Nanobody design against a Caenispirillum glyoxalase-like protein

The target is a glyoxalase-like domain-containing protein from Caenispirillum, possibly a single domain of it: MHVLKSWVRVFCDTKAAEDVIDFYRGLTGGELTLSYGYKERRVRMAGISSPNLSVMVVAGDAAARKPFESVRLTLEVDDLAAVEKAFTYIGGEVLERAEGALFVRHPDGTLAEYVRHGGSAKAAVPAAAADQDGGGAS

The starting nanobody, numbered sequentially along its chain, is: DVQLQASGGGSVQAGGSLRLSCVASQNVDTFYSVGWYRQVPGSQRERVALIDEVGTDYAGSVEGRFTISRDNAKNSIYLQMNNLKPEDSAVYYCRALGRRAYWGQGTQVTVSS

Predicted complex (target, then binder):
Amino acid sequence: MHVLKSWVRVFCDTKAAEDVIDFYRGLTGGELTLSYGYKERRVRMAGISSPNLSVMVVAGDAAARKPFESVRLTLEVDDLAAVEKAFTYIGGEVLERAEGALFVRHPDGTLAEYVRHGGSAKAAVPAAAADQDGGGAS
Amino acid sequence: DVQLQASGGGSVQAGGSLRLSCVASQNVDTFYSVGWYRQVPGSQRERVALIDEVGTDYAGSVEGRFTISRDNAKNSIYLQMNNLKPEDSAVYYCRALGRRAYWGQGTQVTVSS
Repeated sequence: MHVLKSWVRVFCDTKAAEDVIDFYRGLTGGELTLSYGYKERRVRMAGISSPNLSVMVVAGDAAARKPFESVRLTLEVDDLAAVEKAFTYIGGEVLERAEGALFVRHPDGTLAEYVRHGGSAKAAVPAAAADQDGGGAS
Repeated sequence: DVQLQASGGGSVQAGGSLRLSCVASQNVDTFYSVGWYRQVPGSQRERVALIDEVGTDYAGSVEGRFTISRDNAKNSIYLQMNNLKPEDSAVYYCRALGRRAYWGQGTQVTVSS
């Protein structure tokens, strides 16, 4: 099990997403390398990768994105099943499972989205409403 | 590199309709988003309509009158413009956001009163 990449999350309205993506591409010199969404939650993710700063733009109307705003990290991993197994030893609480993603509380209370590496992640549609996160793919 | 070719502009009387087309050199479902922008000389480009995996979004000035759609089999994006008004006159551009932002050539829409 390896964490391959991490993204700092930033949040914006859907209408602002392309401008925010353009800003971080310009700031970092990076490219949009990861794209997915939580369709029923109407939230869209765009990962801009660069060597020194990688940014996950989380776009949705204010109400739609609010549950996602408590999630501080997006972590790309090589194997979601291995990550979940490792939690029995290192700690970590899976809050929700989605296709290609896990939403996890770390032992320090940090909330994180884990996504499978593949370059073509599609987020699953969340199975149930939670106080936080949307999880899900279609 | 990604190529976008926009067409379908023209002149129409107020209240009329036009359909813009944009053909991409690759499947349009591979982009984060695709959309239409417009620009009047001397002004900034404004976003008119956007479509991505989770839905569509429209500028308030066109909501209810314009409809964006895509046809993945034809690598195409469309903008159906109904009930056109003189203030809709502009050069219209399609945009696709992939690894970078890609822009089509403009197509002129002119709405006469």

All structures and binding effects described here are predicted by computation, and none has been measured.

Round 1 makes two replacements in the binder's CDR2, D52->N and G55->W. D52 only grazes target R44, and G55 has no steady contact. Predicted affinity is higher, and this variant becomes the baseline. The pose shifts, with N52 resting against R44 and W55 covering target T14, R44 and A59. Binder R47 gains a salt bridge to target D19, while binder Y37 loses its hydrogen bond to target E18. The large indole plausibly adds buried surface where glycine offered none, though N52 may share the credit.

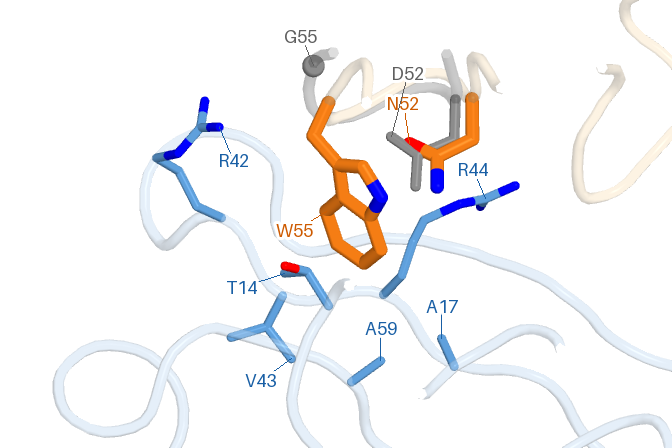
G55->W and D52->N near target T14, R44 and A59, with old side chains in gray, new ones in orange and target residues in blue. The close-ups each come from a single predicted structure, whose polar contacts are dashed; the description keeps to bonds found in a majority of the models.

Round 2 tries L97->I and R99->F in CDR3. L97 lies against target I21 and L32, while R99 forms a salt bridge with target E31 and a backbone-to-backbone hydrogen bond with L32. Predicted affinity falls sharply, and no reliable binding arrangement emerges. Phenylalanine cannot pair with the charge of E31, which is a likely cost, although the branching of isoleucine close to the backbone could also disturb the loop.

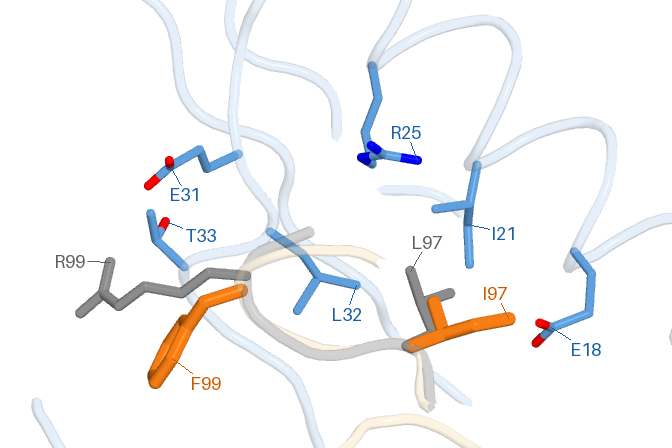
R99->F and L97->I overlaid on the earlier pose, near target I21, E31 and L32.

Round 3 pairs S33->F in CDR1 with Y58->R in CDR2. S33 hydrogen-bonds to target E18, and Y58 brushes target K15. The pair is expected to reduce affinity greatly, and the variant cannot be placed on the target with confidence. A bulky ring may crowd E18, and an arginine near K15 may add charge repulsion.

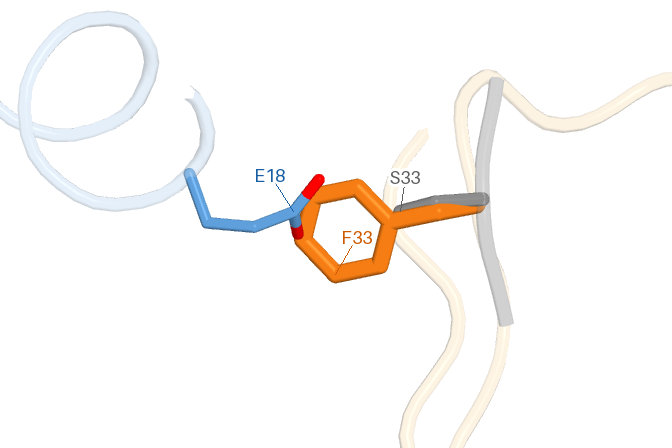
S33->F overlaid on the earlier pose, beside target E18.

In round 4 the replacements are Y32->G in CDR1 and R99->I in CDR3. Y32 sits against target I21, L32, S35, R44 and A46, and its backbone hydrogen-bonds to R44. R99 holds the salt bridge to target E31. Predicted affinity is much lower, with no dependable model of the complex. Removing the ring presumably empties a largely nonpolar patch just as the charge pair disappears, and either loss could be enough.

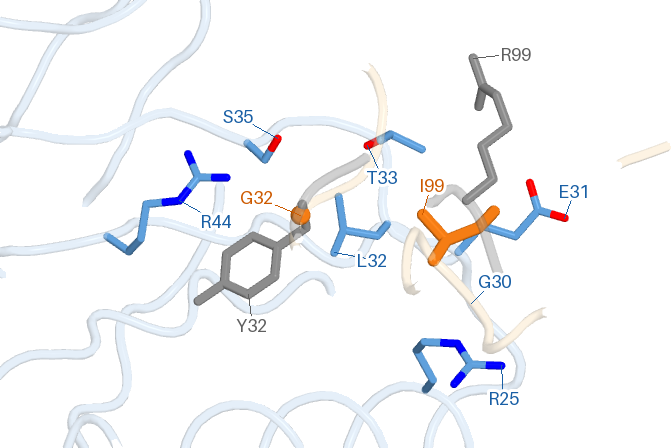
Y32->G and R99->I overlaid on the earlier pose, near target E31, L32, S35 and R44.

Round 5 combines Y32->E with N52->L, changing the ring that spans target I21, L32 and A46 and the amide that rests on target R44. A large drop in affinity is predicted, and the binder finds no convincing position. Glutamate is probably a poor match for those nonpolar side chains, even with R44 nearby. Leucine also removes a polar group at position 52, and its share of the loss is unknown.

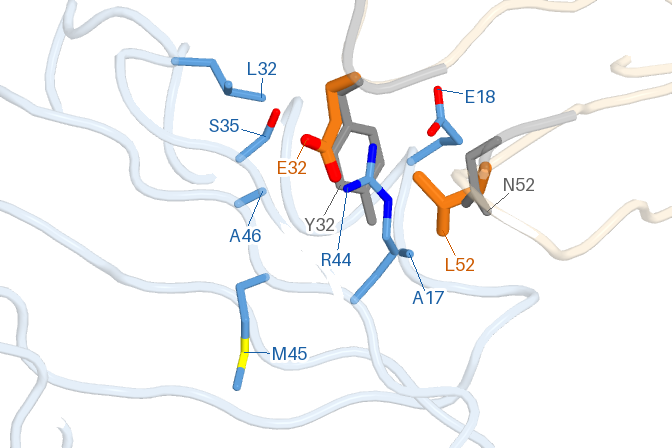
Y32->E and N52->L overlaid on the earlier pose, near target L32, R44 and A46.

Round 6 tests Y32->F together with E53->D in CDR2. Y32 occupies the same patch, and E53 lies along target R44 in a salt bridge. The combination is expected to enhance affinity and is carried forward as the baseline. F32 gives up target S35, adds A17 and M45, and keeps its other contacts. D53 retains the salt bridge. Binder F31 gains a backbone hydrogen bond to R44, and binder Y37 recovers its bond to target E18. A ring without a hydroxyl may suit the nonpolar patch better, and the shorter acid may hold R44 with less flexibility, but the two effects cannot be separated.

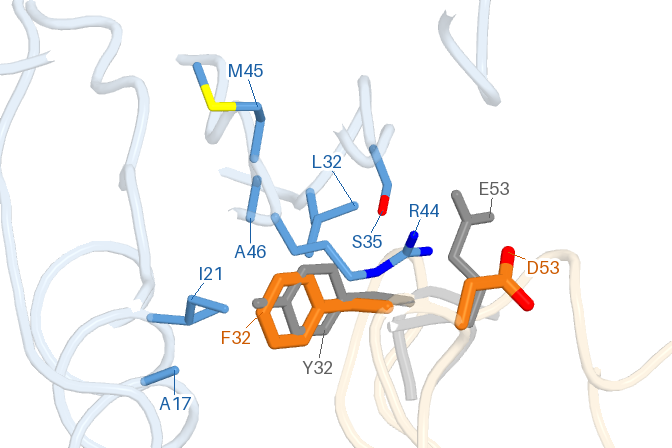
Y32->F and E53->D near target A17, I21, R44, M45 and A46.

Round 7 introduces V28->I and D29->Y in CDR1. V28 has no steady contact, and D29 only skims target R44. Predicted affinity is essentially unchanged, so the baseline stays. Neither new side chain engages the target steadily, although binder Y58 picks up a backbone hydrogen bond to target K15. These positions seem too peripheral for extra bulk to help.

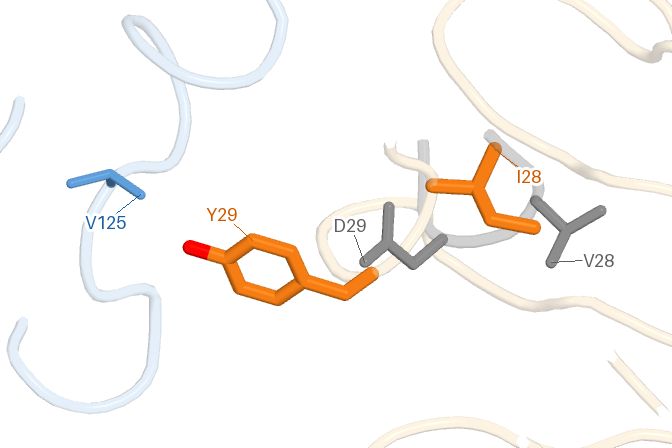
D29->Y and V28->I, with target V125.

Round 8 makes the replacements V54->L in CDR2 and L97->I in CDR3. V54 lies along target R42, V43 and R44, and L97 touches target E18 and I21. Predicted affinity is far lower. L54 keeps the old contacts and adds target K39 and a backbone hydrogen bond to R42, while I97 touches the same residues as leucine did. Elsewhere, binder F31 loses its bond to R44 and binder L50 leaves E18. The contacts at the replaced positions do not explain so large a loss.

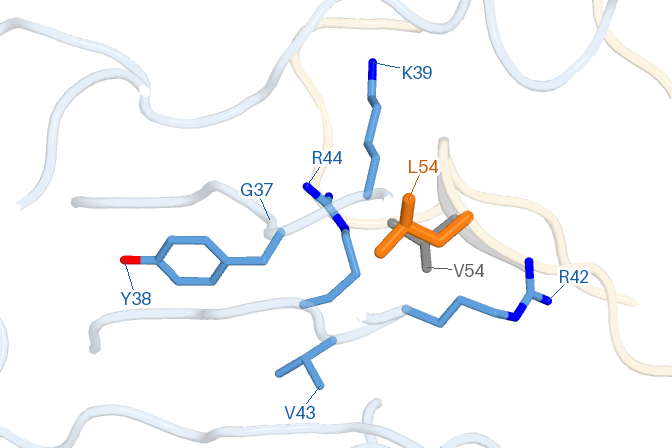
V54->L near target K39, R42, V43 and R44.

Round 9 brings S33->G and L97->N. S33 hydrogen-bonds to target E18, and L97 sits against E18 and I21. Predicted affinity is higher, and both replacements enter the baseline. G33 has no steady contact, but N97 hydrogen-bonds to E18 and R25 on the target's helix. Binder V54 reaches target K39, and binder Y58 makes a backbone hydrogen bond to target K15. These gains come despite binder W55 leaving target R44 and A59, and binder R47 approaching the like charge of K15. An amide can both donate and accept hydrogen bonds, which probably suits a spot between an acid and a base, though glycine may also contribute.

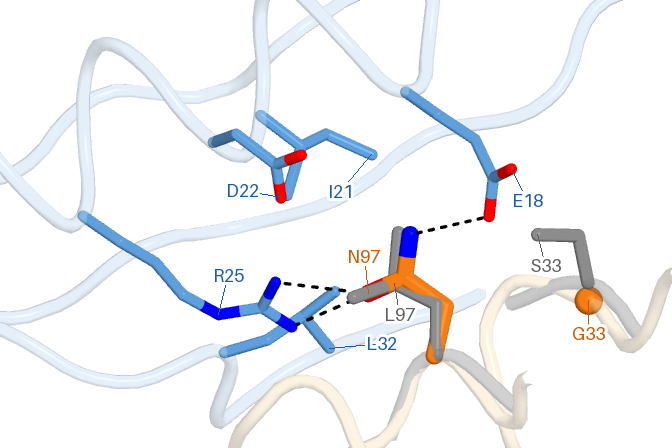
L97->N and S33->G near target E18, I21, D22 and R25.

Round 10 changes neighbors in CDR2, with V54->D and W55->T. V54 contacts target G37, K39, R42, V43 and R44, and W55 rests on target T14. This is expected to reduce affinity severely, and no trustworthy pose results. Although that stretch of the target is basic, valine appears to serve as a close-fitting nonpolar surface, which aspartate cannot supply. Threonine also offers much less surface than tryptophan.

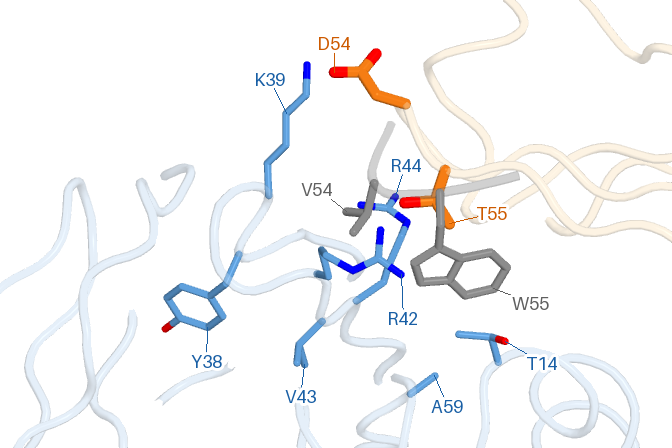
V54->D and W55->T overlaid on the earlier pose, near target T14, K39, R42 and R44.

Round 11 tries F31->L in CDR1 and N97->H in CDR3. F31 bonds to target R44 through its backbone, and N97 links target E18 and R25. Affinity is predicted to be much lower. L31 preserves the backbone bond, and H97 lies against E18 and hydrogen-bonds to it, but no longer bonds to R25. Binder R95 loses its salt bridge to E18 as binder R47 gains one. The larger imidazole may upset this polar network, though the missing ring at position 31 could matter too.

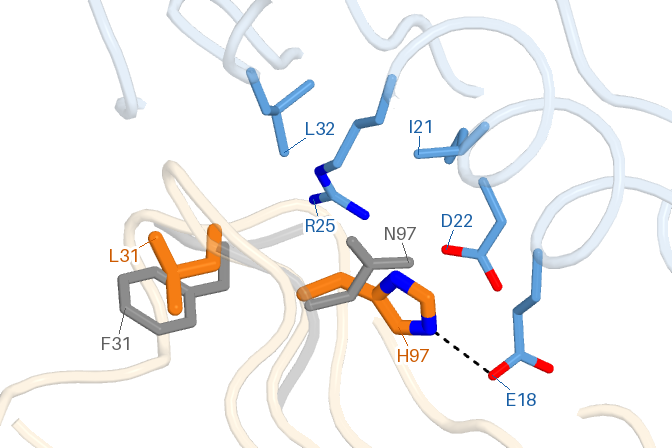
F31->L and N97->H near target E18, I21 and R25.

Round 12 combines F32->Y with Y58->F. F32 touches target A17, I21, R44 and A46, and Y58 has a backbone hydrogen bond to target K15. Predicted affinity is lower. Y32 leaves A17 and adds target E18, L32, S35 and M45, while F58 keeps only a faint contact with K15. Binder Y37 loses its hydrogen bond to E18. The broader reach of tyrosine apparently does not make up for the lost bonds, although neither replacement can be blamed alone.

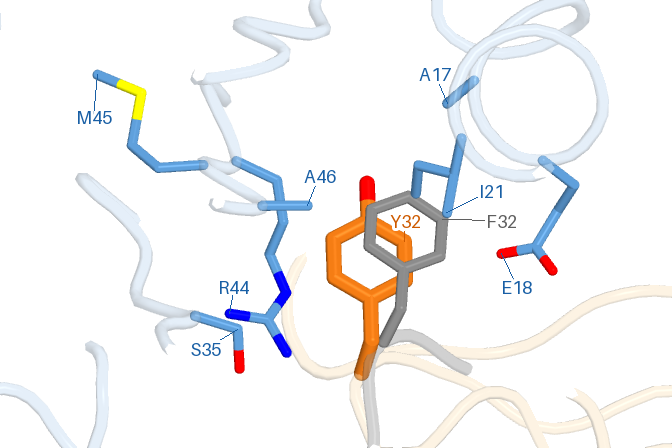
F32->Y near target A17, E18, I21, S35 and R44.

Round 13 pairs F32->Y with D53->N. F32 fills the patch around target I21 and A46, and D53 forms the salt bridge to target R44. The variant is expected to reduce affinity by a wide margin. The pose shifts, Y32 again trades target A17 for a wider spread, and N53 makes only glancing contact with target K39, R44 and D131. The hydrogen bonds from binder F31 to R44 and from binder Y37 to target E18 are lost. Since round 12 also carries Y32 and suffers less, neutralizing position 53 is the likely added cost.

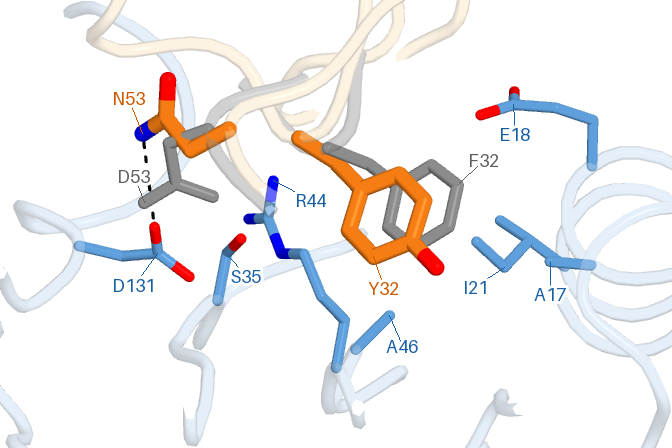
F32->Y and D53->N near target I21, R44, A46 and D131.

In round 14 the replacements are N52->S and N97->G. N52 rests on target R44, and N97 hydrogen-bonds to target E18 and R25. Predicted affinity drops steeply, and the model settles on no credible complex. Glycine cannot make those side-chain bonds and may loosen CDR3, while serine may be too short to lie against R44.

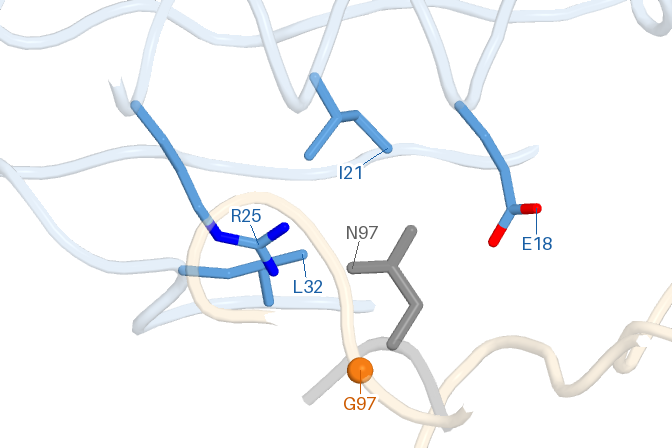
N97->G overlaid on the earlier pose, near target E18, I21 and R25.

Round 15 tests D29->A in CDR1 and R100->P in CDR3. D29 has no steady contact, and R100 lies against target E31. Predicted affinity is far lower, with the binder's placement left uncertain. Position 29 accepted tyrosine in round 7, so proline is the likelier cause. It removes a positive charge beside E31 and restricts the backbone next to binder R99, which pairs with the target's strand.

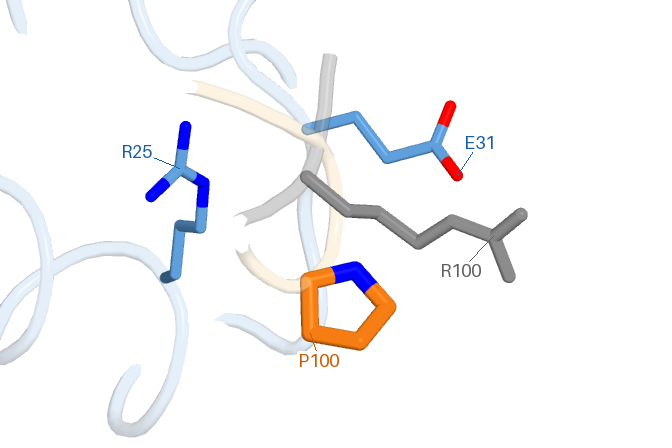
R100->P overlaid on the earlier pose, near target R25 and E31.

Round 16 makes the replacements W55->G and N97->L, both returns to starting residues. W55 touches target T14, and N97 bonds to target E18 and R25. A large reduction in affinity is expected, and no well-defined pose is found. Earlier designs docked with both residues, so the result probably depends on context. With S33 now glycine, for example, leucine at 97 takes away another hydrogen-bond partner of E18, just as the indole's surface is lost.

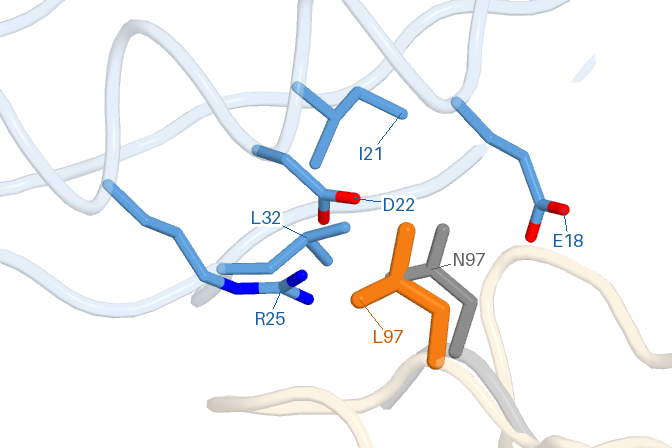
N97->L overlaid on the earlier pose, near target E18, I21 and R25.

Round 17 tries T30->Y in CDR1 and N52->Q in CDR2. T30 lightly touches target S35 and R44, and N52 rests on R44. Predicted affinity is lower. Y30 finds no steady contact, and Q52 leaves R44 to hydrogen-bond with target E18. Binder Y37 loses its own bond to E18, and binder F31 its bond to R44. The longer amide may simply displace an existing partner of E18, though Y30 could also disturb CDR1.

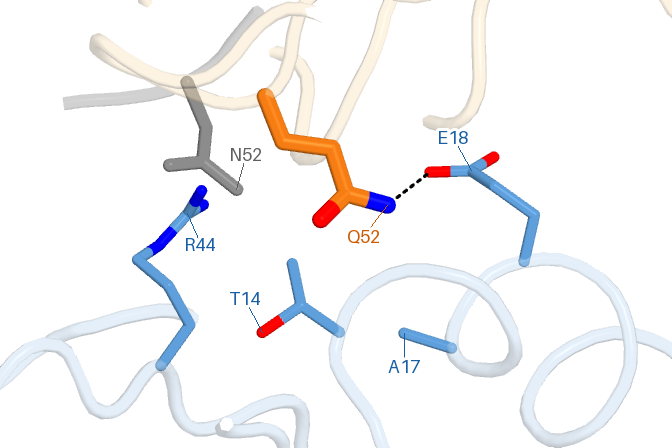
N52->Q near target T14, A17, E18 and R44.

The best design is the baseline from round 9, carrying Y32->F, S33->G, D52->N, E53->D, G55->W and L97->N. Its predicted affinity is far higher than that of the starting nanobody, and its interface is modelled with moderate confidence. Its sequence is: DVQLQASGGGSVQAGGSLRLSCVASQNVDTFFGVGWYRQVPGSQRERVALINDVWTDYAGSVEGRFTISRDNAKNSIYLQMNNLKPEDSAVYYCRANGRRAYWGQGTQVTVSS

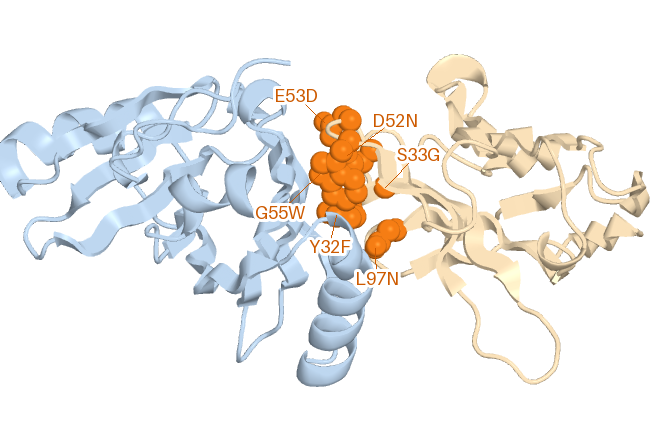
The final complex, with the target in pale blue, the binder in pale orange and side chains that differ from the start as orange spheres.

For this target, the predictions favor a binder that combines compact nonpolar contacts with well-placed polar groups. An aromatic ring at binder position 32, preferably phenylalanine, covers target A17, I21, R44 and A46. Target R44 is held by an acid at binder position 53, asparagine at 52 and the backbone of 31 and 32. Valine at 54 fits along the neighboring strand, and tryptophan at 55 covers target T14. On the target's helices, E18, D22 and R25 are met by a small amide at binder position 97, the charge of R95 and the hydroxyl of Y37, while target K15 pairs with binder D57 and Y58. Binder R99 and R100 face target E31.

The predictions argue against removing the ring at binder position 32, adding bulk at 33, neutralizing 53, shrinking 55 or giving up the CDR3 arginines. Even similar side chains at 52, 54 and 97 appear in variants with lower predicted affinity, and added bulk at 28 to 30 shows no benefit. Because replacements were always made in pairs, each single-position preference remains an inference.